Researcher: How does the starting nanobody sit on its target, a MarR family transcriptional regulator from Pseudomonadota?

Target: MPVHYFTDFMMDTAMLQTESSARRNFAIQLGQTTRLWRRVIDRELQPYGLTQAAWLPLLFIARGDAPIHQKALAESLGLDASAVVRVLDNLQKQGVIERREGNDRRFKEIHLTESGIALVNRVELIAAQVRNQALEGVSEQDIQQVSRVIGQVIDNLSQTESRQS

Starting nanobody: EVQLQASGGGLVQAGGSLRLSCAASGSPYRRESMAWYRQSPGKERELVAKSAKHEKFYADSVKGRFTISNDAAKNTVDLQMNSLKPEDTAVYYCNAEIIRASQFGFYERDVWGQGTQVTVSS

Structure prediction before any mutation:
Amino acid sequence: MPVHYFTDFMMDTAMLQTESSARRNFAIQLGQTTRLWRRVIDRELQPYGLTQAAWLPLLFIARGDAPIHQKALAESLGLDASAVVRVLDNLQKQGVIERREGNDRRFKEIHLTESGIALVNRVELIAAQVRNQALEGVSEQDIQQVSRVIGQVIDNLSQTESRQS
Amino acid sequence: EVQLQASGGGLVQAGGSLRLSCAASGSPYRRESMAWYRQSPGKERELVAKSAKHEKFYADSVKGRFTISNDAAKNTVDLQMNSLKPEDTAVYYCNAEIIRASQFGFYERDVWGQGTQVTVSS
């Protein structure tokens, strides 16, 4: 199929000629921001031996107003059952989680140990420190405005995905 | 997506009681907190009660009269309102802070229910 035929080239070129650099760079800057932010957090967590594969599930277990069981965790993180089992086994081996009998005896609840609570607190402190560094000089008003804008972009992209499925 | 449904409003005489319920449905999610807000005509929406993991908050104007609780059997978060006053007349909204997982981490989102009217006559 043609990629650069005259009609398509003319319309695409005209749109590009009037498009601001901020508009063209938007997605690239979001991607770079995310990669840099994660890299800074990973560096600060290196002394604790945590990768995202471990600290993301750990924080998800810690968050929330009620204990979570393995199936719900897998669904929430988009992991299959065997991947979740490996993550939980590693965390339990590190002594940061344990499995307990809950109200429903068919499913064990996942709970943080005292060591797990301490580790989560440290991870959250580091995340907050990185957040403060990254947002230095950025007003609360600007943060809220950027959050609204990014939210609209997410909504627009989600609608595009739904129409193509 | 997560949806909240508030119910239980109505008309009641001063000194009476009502129980509001907030039910969640939709996609899998993890909840950080559930809260009740209210809004009277011409005023801004105000926090009435909030329930999180190990803490509950109540506005000073409702302490001792309102109780927020989980109802595990109904999978709702309820607001029991006792000793109602005309000043409690408002549209009541439930709100949840939820966590959605993504391939890049978590983000938190507020989800709001449609309001339920509470009217307290003198």

Modeller: Numbering each chain sequentially, CDR1 meets the target's Arg63–Ile68 loop through hydrogen bonds and a salt bridge, while CDR3 lies against its helices around Phe60 and Arg38. All structures and binding effects here are computed and would need experiments to confirm them.

Researcher: What happens with Arg30→Trp and Phe104→Gln in the binder?

Modeller: Arg30 hydrogen-bonds to the target backbone at Phe60, Ile61, Arg63 and Ala66, and Phe104 rests on target Arg38. The pair is predicted to weaken binding greatly, with no reliable pose. Tryptophan probably cannot reproduce arginine's spread of hydrogen bonds, though either substitution could contribute.

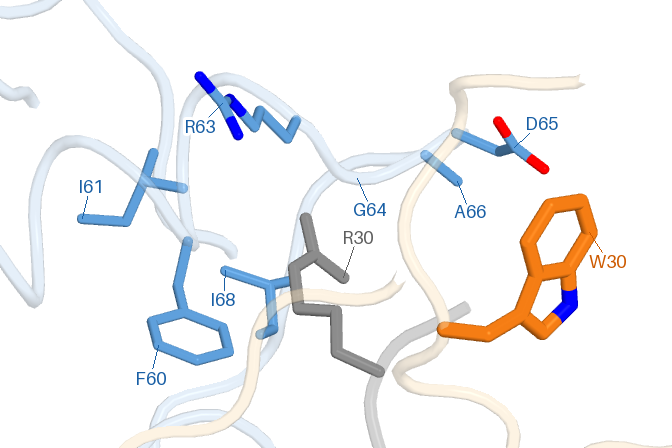
Arg30→Trp near target Phe60, Arg63 and Ala66, with the old side chain gray, the new one orange and target residues blue. Dashes in these pictures mark polar contacts in a single prediction; the description keeps to bonds found in a majority of the models.

Researcher: And Pro28→Gly with Phe104→Ile?

Modeller: Pro28 grazes target Glu75, and Phe104 leans on target Arg38. This variant is predicted to improve binding and becomes the parent, the design being built on. Ile104 contacts target Thr34, Trp37 and Arg38, binder Gln103 also reaches Thr34, and Gly28 stays peripheral. A branched aliphatic side chain may fit this helix better than a ring, but glycine's flexibility could also matter.

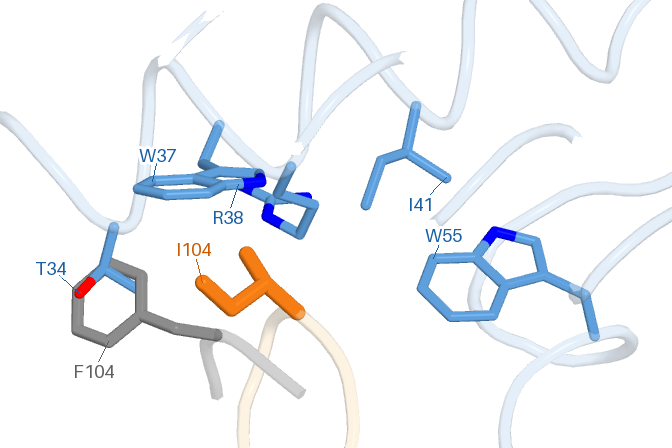
Phe104→Ile near target Thr34, Trp37 and Arg38, with the old binder laid onto the new pose.

Researcher: What about Glu32→Val and His54→Gly?

Modeller: Glu32 forms a salt bridge with target Arg63 and a hydrogen bond to the target's Gly64 backbone. His54 has no steady contact. Predicted binding is essentially unchanged, so the parent stays. Both new residues only brush the target loop, suggesting Glu32's bonds add little net strength.

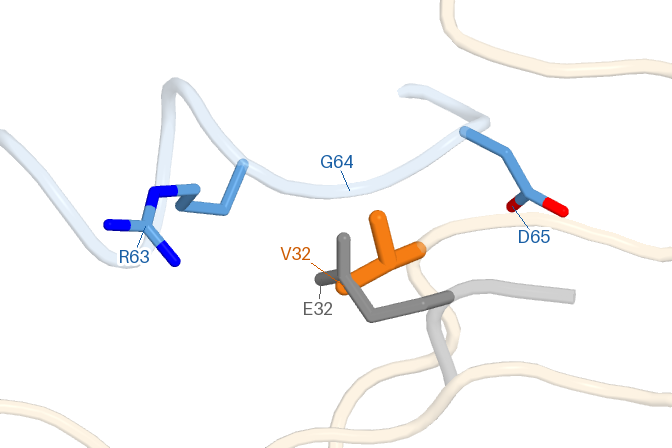
Glu32→Val beside target Arg63, Gly64 and Asp65.

Researcher: How do Arg30→Asn and Phe57→Thr fare?

Modeller: Besides bonding to backbone, Arg30 lies against target Phe60 and Ile68, while Phe57 makes no lasting contact. The variant is expected to reduce affinity sharply, and no convincing pose emerges. Asparagine is plausibly too short to span arginine's partners.

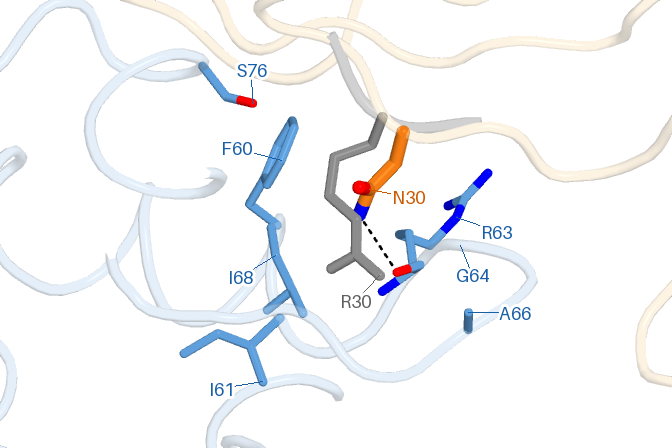
Arg30→Asn near target Phe60, Arg63 and Ile68.

Researcher: Gly28→Leu with Arg31→Ser?

Modeller: Gly28 skims target Glu75 and Ser76. Arg31 holds target Asp65 through packing, a salt bridge and a backbone hydrogen bond. Together the substitutions are predicted to impair binding severely, leaving the pose uncertain. Losing the charge pair or crowding position 28 could be responsible.

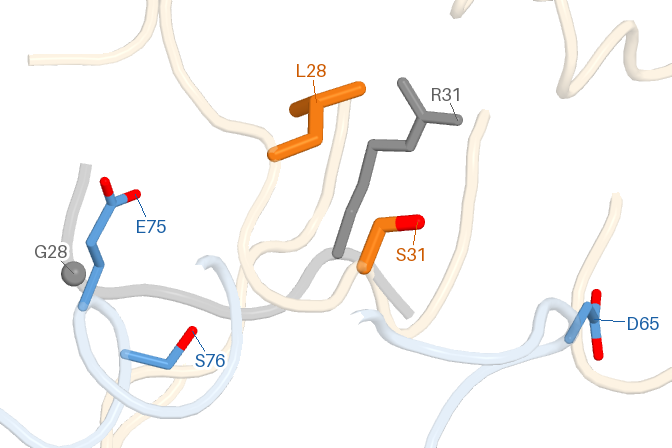
Arg31→Ser and Gly28→Leu with target Asp65, Glu75 and Ser76.

Researcher: What do Gln103→Tyr and Phe106→Leu do?

Modeller: Gln103 touches target Thr34, and its backbone bonds to target Gln52. Phe106 covers target Leu59, Phe60 and Arg63. This pair is predicted to strengthen binding and is carried forward. Tyr103 keeps glutamine's contacts and adds target Arg35 and Arg38, Leu106 retains its partners, and binder Ala101 gains target Leu56. The ring may offer those arginines a broad packing surface, although neither substitution is isolated.

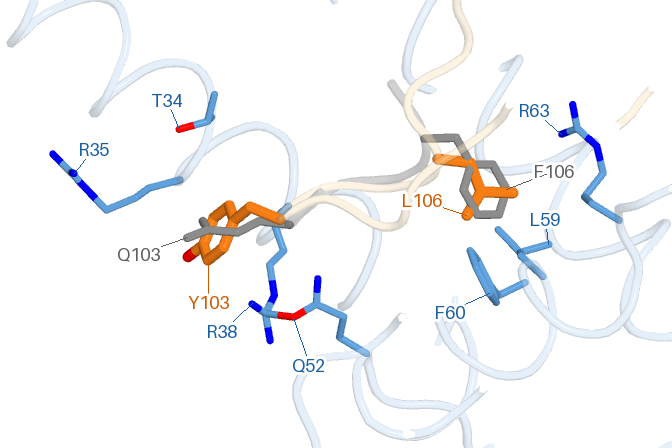
Gln103→Tyr and Phe106→Leu with target Thr34, Arg35, Arg38, Leu59 and Phe60.

Researcher: And Arg30→Tyr with Tyr103→Met?

Modeller: Arg30 here bonds to the backbone of target Phe60, Arg63 and Ala66, while Tyr103 lies along target Thr34, Arg35 and Arg38. The combination is predicted to weaken binding greatly. No dependable pose shows why, but both contact patches may suffer.

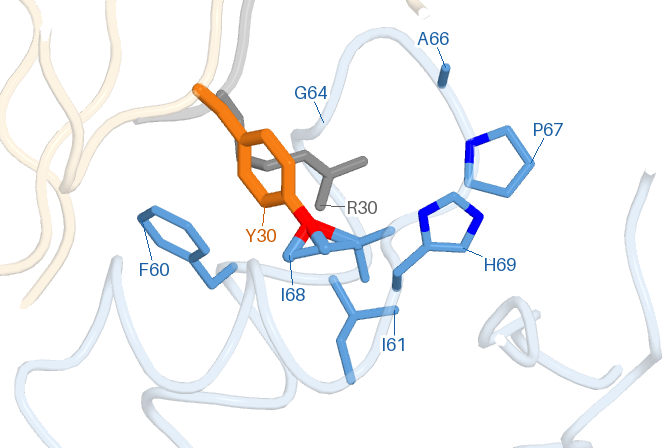
Arg30→Tyr near target Phe60, Ala66 and Ile68.

Researcher: What about Ala101→Trp and Leu106→Thr?

Modeller: Ala101 sits on target Leu56 and Phe60, and Leu106 on target Leu59, Phe60 and Arg63. These substitutions are expected to reduce affinity substantially. Trp101 adds target Leu77 and a bond to the target's Ser76 backbone, but Thr106 merely grazes Arg63, and binder Tyr103 loses target Arg35 and Gln52. Threonine probably gives up hydrophobic packing, while tryptophan's bulk may displace CDR3.

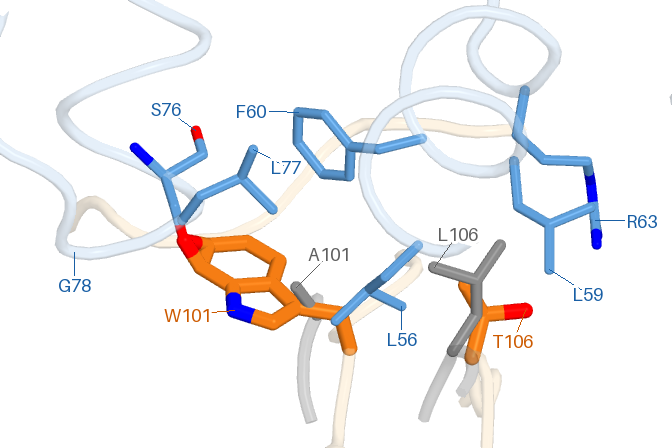
Ala101→Trp and Leu106→Thr with target Leu56, Leu59, Phe60 and Leu77.

Researcher: Lys53→Asp with Ala101→Phe?

Modeller: Lys53 touches target Asp65, and Ala101 meets target Leu56 and Phe60. The variant is predicted to impair binding heavily and cannot be placed with confidence. Aspartate may repel Asp65, and phenylalanine may overfill alanine's space.

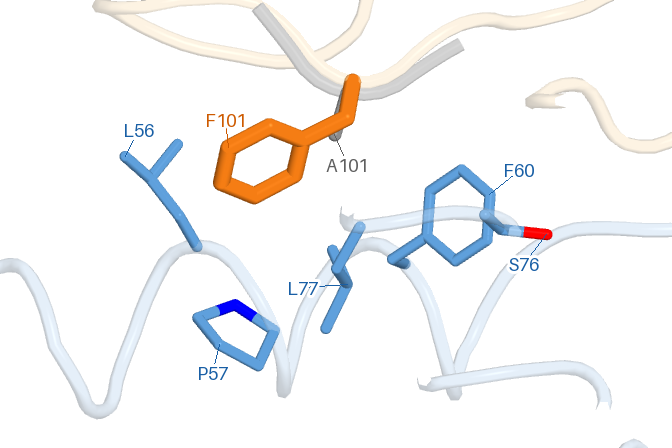
Ala101→Phe near target Leu56, Phe60 and Leu77.

Researcher: How about Ile99→Phe and Ile104→Leu?

Modeller: Ile99 contacts target Phe60 and Arg63, and Ile104 target Thr34, Trp37 and Arg38. Expected affinity stays about level, so neither is kept. Leu104 has the same partners and Phe99 adds target Gly64, while other contacts come and go. The similar side chains at 104 may be interchangeable.

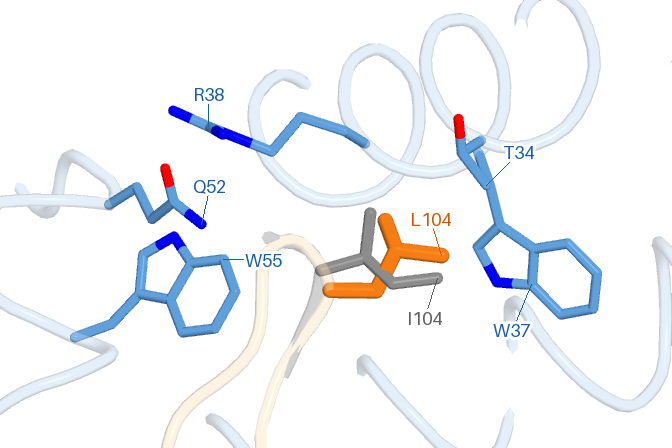
Ile104→Leu beside target Thr34, Trp37 and Arg38.

Researcher: And Ile104→Leu with Arg30→Phe?

Modeller: Ile104 rests around target Trp37, and Arg30 bonds to backbone at target Phe60, Arg63 and Ala66. This pairing is predicted to weaken binding drastically, with no trustworthy pose. Since Leu104 appears tolerated alongside Phe99, the likelier cause is Phe30, whose ring lacks hydrogen-bond donors.

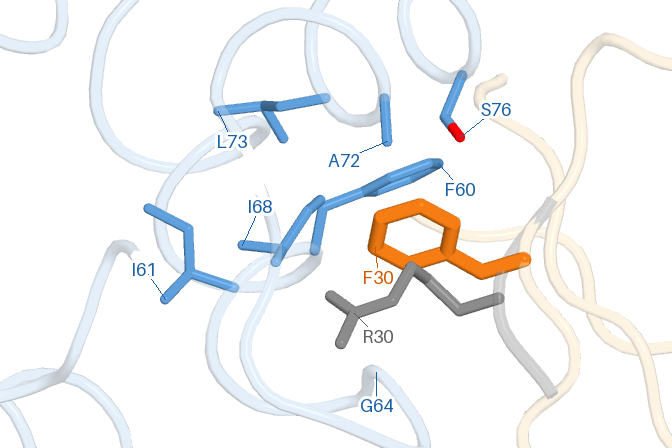
Arg30→Phe near target Phe60, Gly64 and Ile68.

Researcher: What follows from Arg30→Pro and Arg100→Lys?

Modeller: Arg30 bonds to target backbone and nestles against target Phe60, Gly64 and Ile68, whereas Arg100 scarcely reaches Phe60. The variant is expected to reduce affinity greatly, and its pose is unresolved. Proline seems the main suspect, because it removes the donors and constrains CDR1.

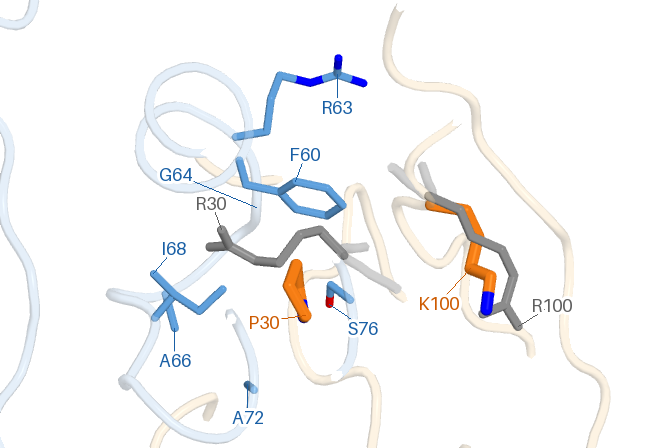
Arg30→Pro and Arg100→Lys with target Phe60, Gly64 and Ile68.

Researcher: Arg31→Tyr with Glu108→Arg?

Modeller: Both original residues form salt bridges, Arg31 with target Asp65 and Glu108 with target Arg63. Replacing them is predicted to impair binding severely. Tyr31 keeps only the backbone hydrogen bond, Arg108 puts positive charge beside Arg63, and binder Glu32 and Lys53 lose contacts. Disrupted charge complementarity is the likely reason.

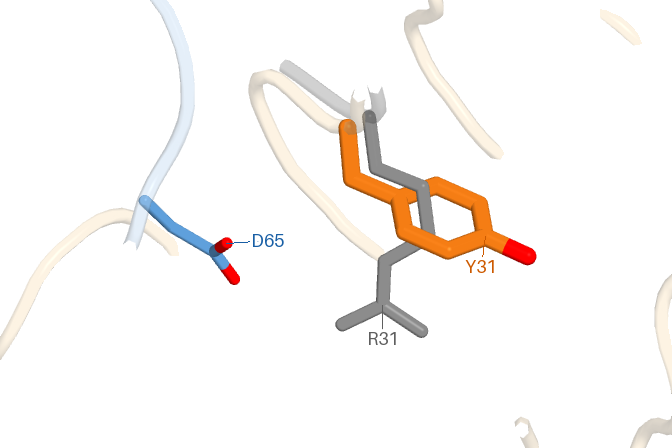
Arg31→Tyr beside target Asp65.

Researcher: What about Ile99→Val and Ser102→Gly?

Modeller: Ile99 lies on target Phe60 and Arg63, while Ser102 brushes target Gln52 and Leu56. The pair is expected to enhance affinity and joins the parent. Val99 keeps only Arg63, Gly102 skims Leu56, and binder Ala101 loses Leu56. Binder Arg30, however, regains its bond to target Ile61 and now presses against Arg63. A trimmer CDR3 may let CDR1 settle, though the contacts give no clear explanation.

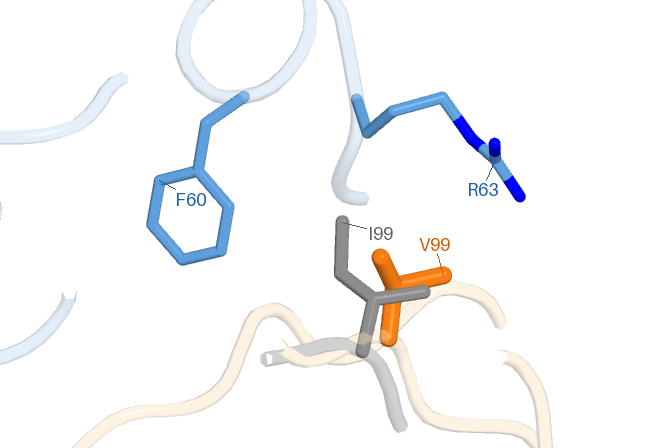
Ile99→Val beside target Phe60 and Arg63.

Researcher: And Arg30→Asn with Tyr107→Leu?

Modeller: Arg30 bonds to backbone at target Phe60, Ile61, Arg63 and Ala66, and Tyr107 has no stable contact. This variant is predicted to weaken binding, so the parent stays. Asn30 retains only Phe60 and Arg63, binder Arg31 and Glu32 lose contacts, and Leu107 remains unengaged. Hydrogen-bond donors at 30 apparently need arginine's reach, and perhaps its charge.

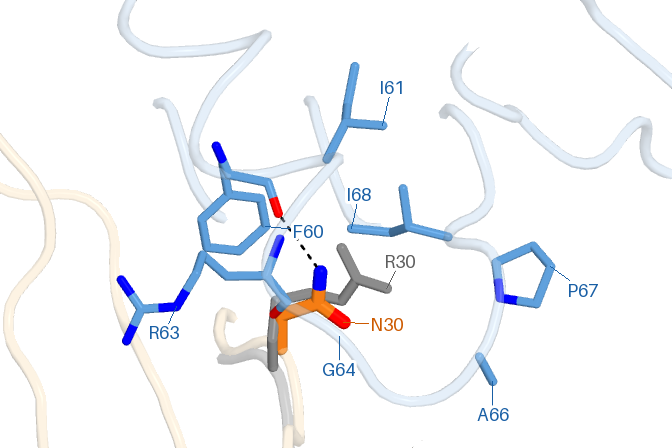
Arg30→Asn near target Phe60, Ile61, Arg63 and Ala66.

Researcher: Which design comes out best overall?

Modeller: The one carrying Pro28→Gly, Ile99→Val, Ser102→Gly, Gln103→Tyr, Phe104→Ile and Phe106→Leu. Together these are predicted to strengthen binding greatly over the start, with moderate confidence in the modelled interface.

Final nanobody: EVQLQASGGGLVQAGGSLRLSCAASGSGYRRESMAWYRQSPGKERELVAKSAKHEKFYADSVKGRFTISNDAAKNTVDLQMNSLKPEDTAVYYCNAEIVRAGYIGLYERDVWGQGTQVTVSS

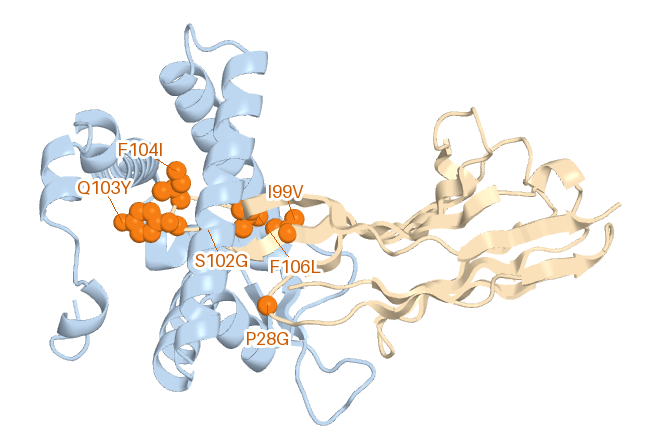
The final complex, with the target pale blue, the binder pale orange and side chains that differ from the start as orange spheres.

Researcher: What does this target want from a binder?

Modeller: At the target loop, the predictions favor Arg30 for backbone hydrogen bonds, with Arg31 and Glu108 complementing target Asp65 and Arg63. Glu32 seems more dispensable. Along the helices, they favor tyrosine at 103 near target Arg38, isoleucine or leucine at 104 against target Trp37, and leucine at 106 on target Leu59 and Phe60. Glycines at 28 and 102, Val99 and Ala101 complete the preferred set. They argue against replacing Arg30, placing like charges together, adding bulk at 101 or making 106 small and polar. Because substitutions come in pairs, each single-position preference remains an inference.